Side-chain replacements in an antibody Fv against a Pseudovibrio DUF2267 protein

The starting design was an antibody Fv that sat against a helical patch and the neighbouring loops near the C-terminal end of its target, a DUF2267 domain-containing protein from Pseudovibrio. All structures and outcomes here were predicted by computer, and none was verified experimentally.

Target, possibly one domain of the full protein: MPQEYQLASQQYEAFLLDAMESMDLVTRNRTYTCVQATLLAFRNRLTAEQVLTFADTLPVVLRAIFTSGWSRDDFNPEFGTMEDWVADAKALRRLHNFSDDKTPAGVAKVLRRHVDLPHFEQVLQQIGPDAMQFWGFESTAEAEAS

Starting design: VH: EVQLQESGPSLVKPSQTLSLTCSVTGDSIIDWYWSWIRKFPGNKLEYMGYIQANGSTFYHPSLKSRISITRDTSKNQYYLQLNSVTTEDTATYYCARGSLEYWGQGTSVTVSS VL: DIVLTQSPATLSVTPGDSVSLSCRASQSIGTFLHWYQQKSHESPRLLIKYANQSMSGIPSRFSGSGSGTDFTLSINSVETEDFGMYFCQQSKTKSTTFGGGTKLEIK

In silico complex, binder last:
Amino acid sequence: MPQEYQLASQQYEAFLLDAMESMDLVTRNRTYTCVQATLLAFRNRLTAEQVLTFADTLPVVLRAIFTSGWSRDDFNPEFGTMEDWVADAKALRRLHNFSDDKTPAGVAKVLRRHVDLPHFEQVLQQIGPDAMQFWGFESTAEAEAS
Amino acid sequence: EVQLQESGPSLVKPSQTLSLTCSVTGDSIIDWYWSWIRKFPGNKLEYMGYIQANGSTFYHPSLKSRISITRDTSKNQYYLQLNSVTTEDTATYYCARGSLEYWGQGTSVTVSS
Amino acid sequence: DIVLTQSPATLSVTPGDSVSLSCRASQSIGTFLHWYQQKSHESPRLLIKYANQSMSGIPSRFSGSGSGTDFTLSINSVETEDFGMYFCQQSKTKSTTFGGGTKLEIK
Repeated sequence: MPQEYQLASQQYEAFLLDAMESMDLVTRNRTYTCVQATLLAFRNRLTAEQVLTFADTLPVVLRAIFTSGWSRDDFNPEFGTMEDWVADAKALRRLHNFSDDKTPAGVAKVLRRHVDLPHFEQVLQQIGPDAMQFWGFESTAEAEAS
Repeated sequence: EVQLQESGPSLVKPSQTLSLTCSVTGDSIIDWYWSWIRKFPGNKLEYMGYIQANGSTFYHPSLKSRISITRDTSKNQYYLQLNSVTTEDTATYYCARGSLEYWGQGTSVTVSS
Repeated sequence: DIVLTQSPATLSVTPGDSVSLSCRASQSIGTFLHWYQQKSHESPRLLIKYANQSMSGIPSRFSGSGSGTDFTLSINSVETEDFGMYFCQQSKTKSTTFGGGTKLEIK
């Protein structure tokens, strides 16, 4: 029995408390909503194969949140910009007066502390530079074929 | 702006432990993973290992019996210990962030009687 | 361990020349190959990540290509500031390795 399954609840609790503290969020429910919205906004930019590959980098409970309710119809072929990601995260939240434009960046910062970061980086690189940027890695410019 | 600075002794006697400090500014060390690299005379670079945000480490197998990488998150510093050094450990030592996009200036260490 | 072999060991050129530096891996590393520049008395500077992705702020005259085992760093119209050492590095394995370097020097 893999240890990650034995410790799943403890790892999720540690993640959630870290996110709550790091993002100055008052309740666990609001913190969950911010995390879910960010994960789903990212998921909407991925192919089915990429969703599965990325999900494997996540702690078990976040993997379940990330994959829950996935549909091929959710796919948006345009990756978009930070403004688009923020807009998607806001649209997924029901809080009418508590929108925070920094939610995706805040979640990314906390998540990087709770994954095997070298592997997480490799998977994001396989997806592309926009995925790297979404999760807070340095922007790169791909060398142009002339 | 992320900056890294190595510090420690420039001269260490054989059989002693080499101890180096990397001081990081512009980032929190819990947000990334952090590496030690050394450059030998003759321009050979060797990757030594890393420490991750969750405190777990990786050490190059050739060094695994002698190396330790640790951190102090309150000081925003991480450390290298290399035990039982020989003259072959004479090198310039660098700290660097993760995928090696930010490097310190390097600190020259000579192992000599 | 994955061995990276860089050639040539030294490349003597005149500013304005275009050059190619080779890095060959002992086994396939996909695109997990990175290029660094190190000038005298400086730390290494990351130029190219993942074979062909230029870092922000790197002059467009630098470009990378290749996959698998054969990789090339190209410098179109070398400038005087480009002289120094160039290293490749693989990140396919946790035991990451560097090539032996190519010295780019003025003719």

HC and LC mark the binder's heavy and light chains, each numbered sequentially. HC D31 paired with target K109 and R113, while HC W32 and Y33 lay against target R112, F137, L117 and P118. HC Y33 and S99 hydrogen-bonded to target E121, and HC R97 and Y102 held target E138. The light chain reached target Q122, Q125 and A141. Each trial was built on and compared with the best design so far, called the template.

Trial 1 was HC Y33R + HC Y102F + LC Y50F. The heavy-chain tyrosines had hydrogen-bonded to target E121 and E138, respectively, and LC Y50 had rested on target Q125. The modelled interface deteriorated sharply, leaving no reliable pose. Losing the hydroxyls that served the glutamates was a plausible cause, though no replacement could be blamed individually.

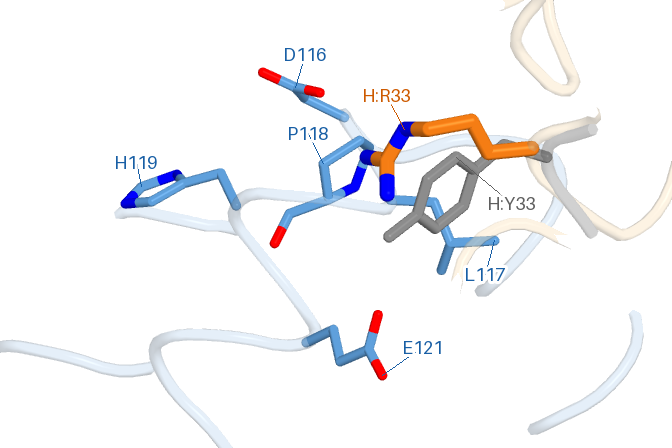
HC Y33R overlaid on the template's pose near target L117, P118 and E121, with the old side chain gray, the new one orange and target residues blue. Throughout, dashed lines are the polar contacts of just the one model drawn; only those that persist from model to model count as bonds in the text.

Trial 2 combined HC D31M + HC Y50I. The aspartate had formed salt bridges with target K109 and R113, and the tyrosine had covered target P118. A large deterioration followed, and the Fv could not be placed with confidence. Methionine cannot pair with a positive charge, and isoleucine lacks the flat ring that suits proline, so either might have contributed.

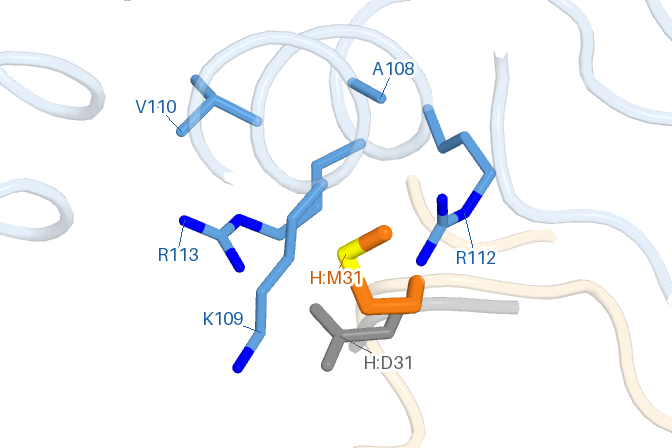
HC D31M overlaid on the template's pose beside target K109, R112 and R113.

In trial 3, HC D31Y + LC N52F + LC M55L changed the same aspartate, an asparagine that grazed target E142, and a methionine with no lasting target contact. The modelled interface deteriorated badly and its pose became uncertain. Since the light-chain sites had touched so little, the lost negative charge was the likeliest explanation.

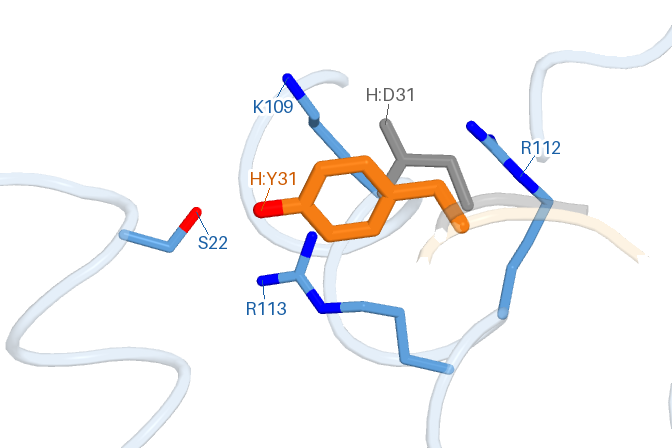
HC D31Y overlaid on the template's pose with target S22, K109, R112 and R113.

Trial 4 made HC D31E + HC S99D + LC S54G. Besides the salt-bridging aspartate, this changed serines bonded to target E121 and, backbone to backbone, target A141. The deterioration was severe, with no dependable pose. Glutamate kept the charge at HC 31 but lengthened its reach, aspartate at HC 99 may have repelled target E121, and glycine may have loosened the light-chain loop.

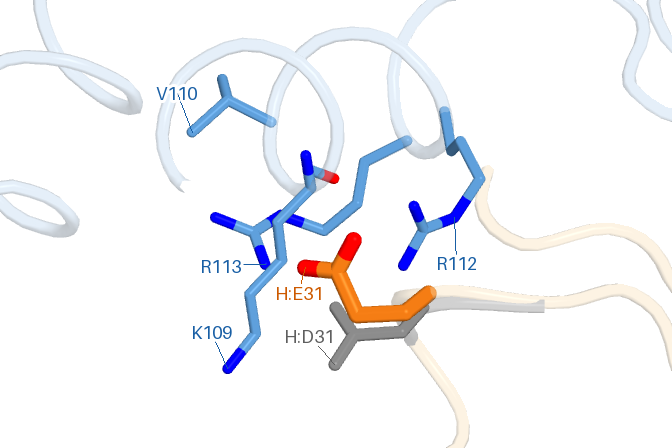
HC D31E overlaid on the template's pose next to target K109, R112 and R113.

Trial 5 paired HC D31S + LC Q53E, replacing the aspartate along with a glutamine that brushed target Q125, P129, T140 and E142. Again the modelled interface deteriorated greatly, and no clear placement emerged. Serine could not preserve the salt bridges, and the new glutamate may have been unwelcome near target E142.

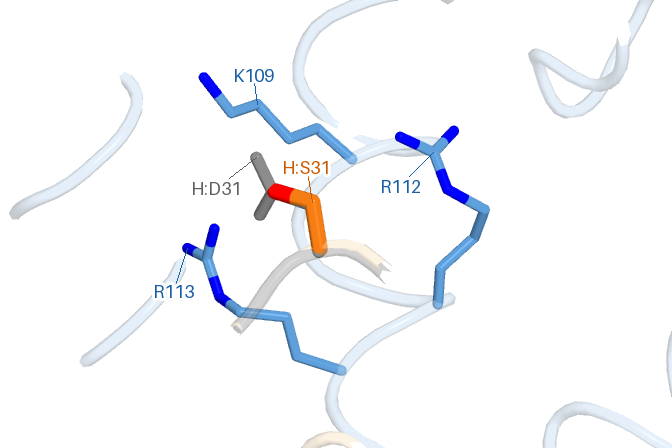
HC D31S overlaid on the template's pose by target K109, R112 and R113.

Trial 6 was LC N52Y + LC Q53L, at sites that had only skimmed the target around P129 and E142. The modelled interface probably deteriorated, and the template was kept. The leucine settled against target P129, while the tyrosine found no lasting partner. These contacts did not explain the apparent decline.

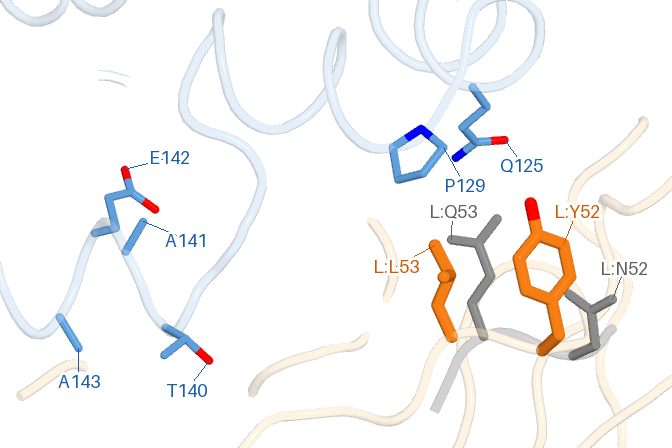
LC N52Y + LC Q53L with target Q125, P129, T140 and E142.

Trial 7 introduced LC Y50I + LC N52S + LC S54R. The old residues had, in order, leaned on target Q125, grazed E142 and bonded to the backbone of A141. The modelled interface improved greatly, and this variant became the template. LC I50 still met target Q125, LC R54 kept the backbone bond, and LC S52 had no stable contact. LC Q53 now rested on target P129, while HC A53 eased away from target R113. Smaller side chains may have let the loop seat better, and arginine may have suited the acidic stretch around target E142, but their effects were not separated.

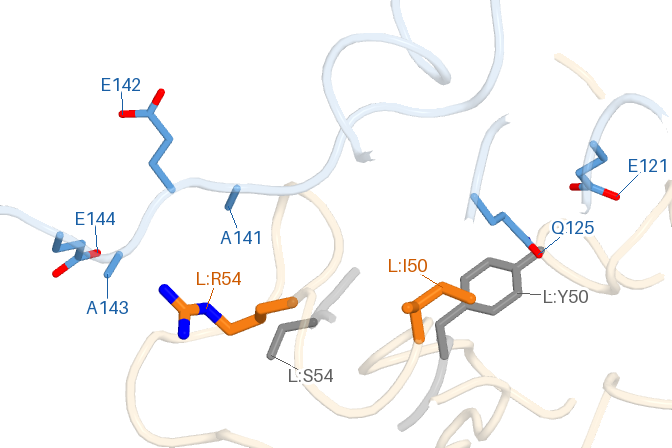
LC Y50I + LC S54R with target Q125, A141, E142 and E144.

Trial 8 tested HC Y50W + LC I29V. The tyrosine had lain on target P118, and the isoleucine had no regular target contact. The modelled interface was essentially unchanged, so the template stayed. Tryptophan also covered target P118, and HC Q52 traded its hydrogen bond to target D116 for one to the backbone of V115. The proline appeared to accept a larger aromatic partner without benefit.

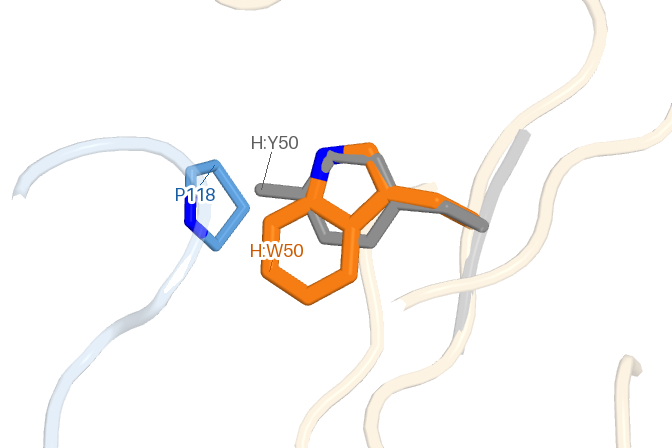
HC Y50W beside target P118.

Trial 9 was LC K49G + LC S56G. The lysine, a framework residue, had pressed against target T140, and the serine had lightly met target S139, T140 and A141. This time the modelled interface deteriorated steeply. Neither glycine held a contact, although HC E101 came to lie against target E138. The likely costs were the lost support for target T140 and extra flexibility on both sides of the light-chain loop.

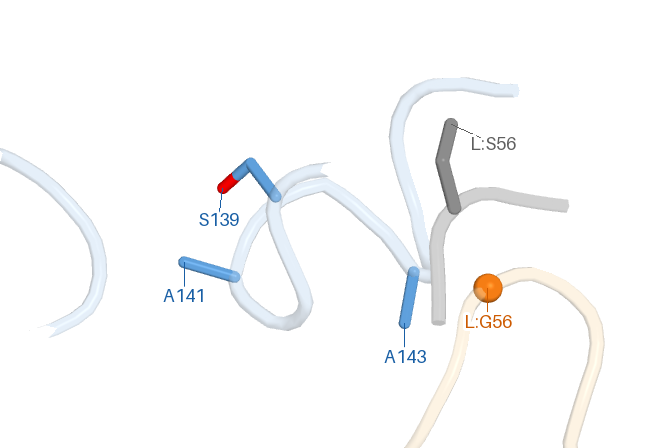
LC S56G near target S139, A141 and A143.

In trial 10, HC Y33T + LC I50L replaced the tyrosine spanning target L117, P118 and E121 and the isoleucine on target Q125. The result was a major deterioration, without a trustworthy pose. Threonine was probably too short to cover the hydrophobic patch and also reach the glutamate, though a cost from leucine could not be excluded.

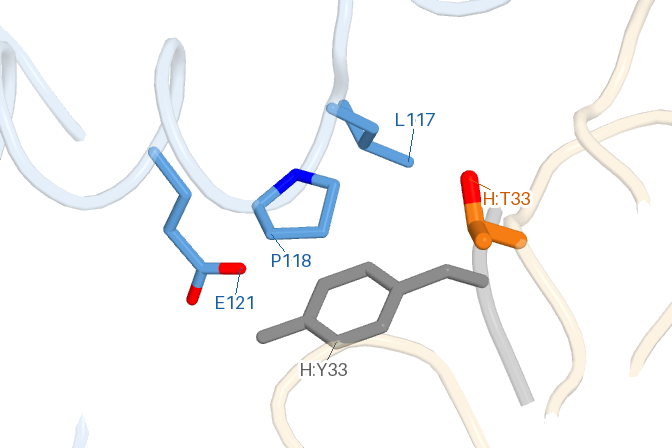
HC Y33T with target L117, P118 and E121.

Trial 11 combined HC D31S + HC Q52N + LC R54L. The aspartate had faced the target's basic patch, the glutamine had bonded to target D116 and the L117 backbone, and the arginine's backbone had bonded to target A141. The modelled interface deteriorated heavily, leaving the placement unresolved. Beyond the lost charges, asparagine may have fallen short of the glutamine's partners.

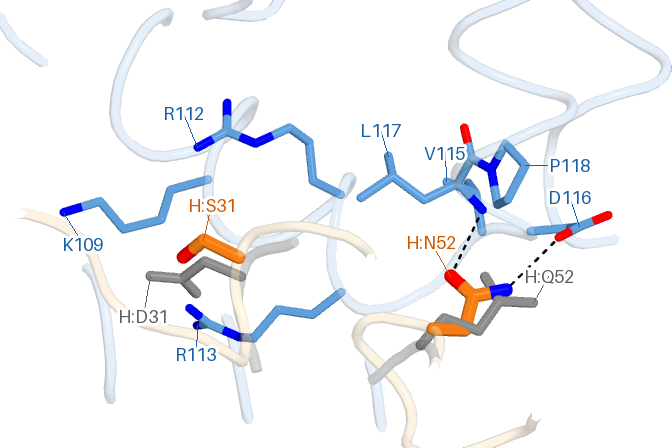
HC D31S + HC Q52N with target K109, R113, D116 and L117.

Trial 12 made HC Y33R + HC Y102I, changing the tyrosines bonded to target E121 and E138. The modelled interface deteriorated by a wide margin and gave no credible pose. Arginine could in principle pair with target E121, but it may have been a poor substitute for a ring on L117 and P118. Isoleucine's side chain could offer target E138 no hydrogen bond.

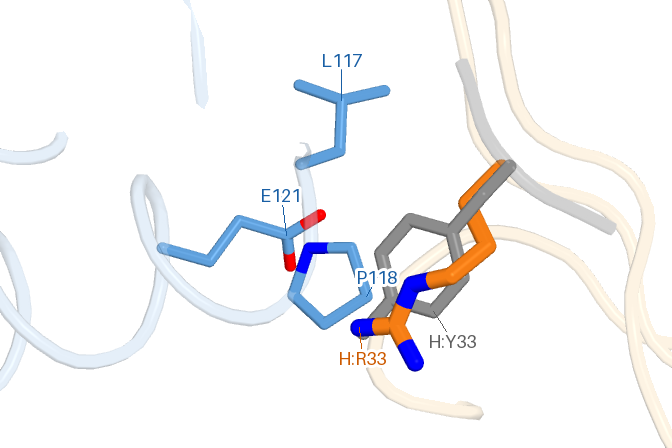
HC Y33R near target L117, P118 and E121.

Trial 13 was HC R97E + LC F32N + LC S56V. The arginine had formed a salt bridge with target E138, the phenylalanine had lain across target Q122, Q125 and Q126, and the serine had skirted target S139 to A141. Deterioration was again large, and the pose could not be established. The charge reversal probably set two acids against each other, while asparagine offered the target's glutamines much less surface.

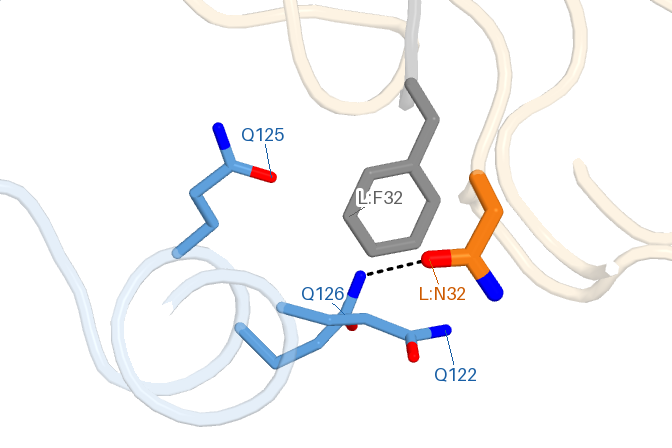
LC F32N with target Q122, Q125 and Q126.

Trial 14 paired HC A53G + LC S56D. Both old residues had made only glancing contact, the alanine with target R113 and the serine with target S139 to A141. The modelled interface improved, and both replacements entered the template. The glycine had no steady partner, and the aspartate touched as lightly as the serine had. HC Q52, however, now lay against target L117 and bonded to the backbone of V115 instead of D116. Glycine may have helped its neighbour settle, but the same bond exchange had brought no gain in trial 8, so the cause remained uncertain.

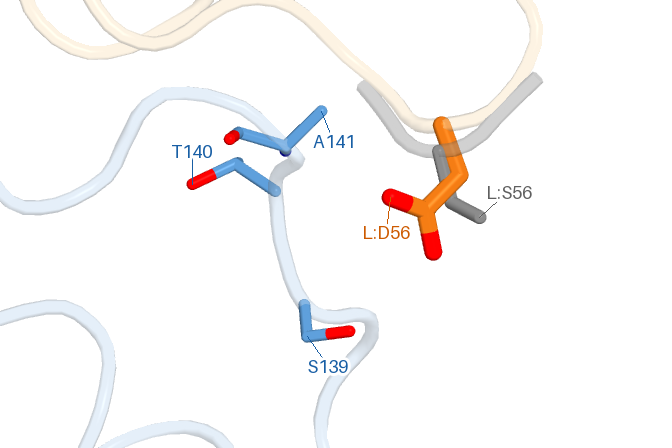
LC S56D beside target S139, T140 and A141.

In trial 15, HC W32S + LC R54N replaced the tryptophan lying on target R112 and F137 and the arginine whose backbone bonded to target A141. The modelled interface deteriorated sharply. The serine merely brushed target L117, and LC Q53 lost its packing on target P129, although LC N54 kept the backbone bond. Removing the broad indole surface seemed the main cost.

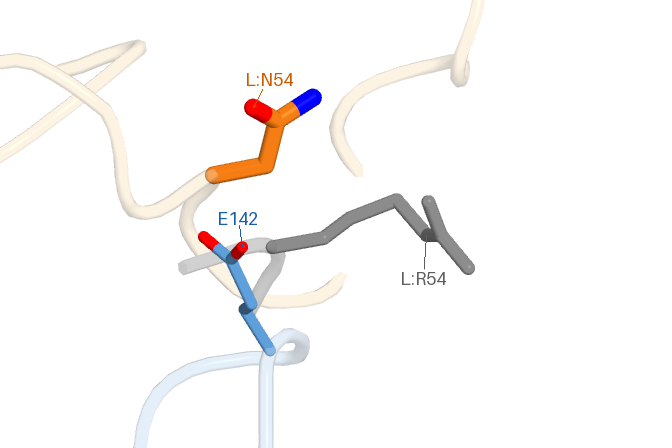
LC R54N near target E142.

Trial 16 tested HC Y50F + LC R54M, at the sites contacting target P118 and the A141 backbone. The modelled interface stayed about level, and the template was retained. Both contacts survived, suggesting that neither the hydroxyl at HC 50 nor the positive charge at LC 54 was essential.

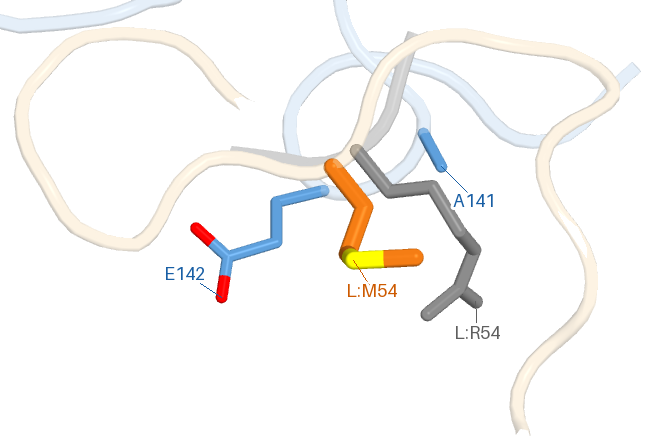
LC R54M with target A141 and E142.

The best design overall came from trial 14 and carried HC A53G + LC Y50I + LC N52S + LC S54R + LC S56D. Its interface was predicted with confidence and had improved greatly over the start.

Final design: VH: EVQLQESGPSLVKPSQTLSLTCSVTGDSIIDWYWSWIRKFPGNKLEYMGYIQGNGSTFYHPSLKSRISITRDTSKNQYYLQLNSVTTEDTATYYCARGSLEYWGQGTSVTVSS VL: DIVLTQSPATLSVTPGDSVSLSCRASQSIGTFLHWYQQKSHESPRLLIKIASQRMDGIPSRFSGSGSGTDFTLSINSVETEDFGMYFCQQSKTKSTTFGGGTKLEIK

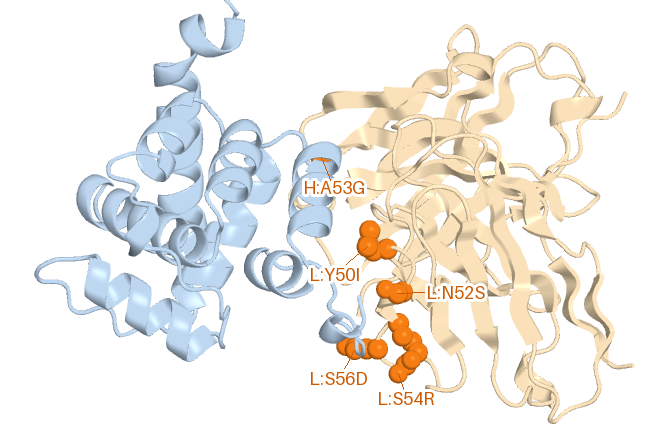
The whole final complex, with the target pale blue, the binder pale orange and side chains that differ from the start as orange spheres.

Against this target, the predictions favored a heavy chain with matched charges and broad aromatic surfaces. That meant aspartate at HC 31 facing target K109 and R113, tryptophan at HC 32 on target R112 and F137, and tyrosine at HC 33 covering target L117 and P118 while sharing E121 with HC S99. Target E138 was held by HC R97 and Y102, and the target backbone at V115 and L117 by HC Q52. HC 50 accepted tyrosine, phenylalanine or tryptophan. Because every trial combined replacements, these individual preferences remained inferences.

On the light chain, the predictions favored keeping the ring of LC F32 on the target's glutamines and LC K49 against target T140, with LC I50 on target Q125 and LC Q53 on target P129. LC 54 bonded through its backbone and allowed some variety. In the final model, the backbones of LC S91 and K92 also bonded to target Q122, and LC K94 paired with target D116. The gains came with changes in and around the second CDR of each chain. The changes to avoid were those seen in the large predicted losses: removing or reversing paired charges, putting an acid beside a target glutamate, trimming the central aromatic side chains, or cutting a contacting framework residue back to glycine.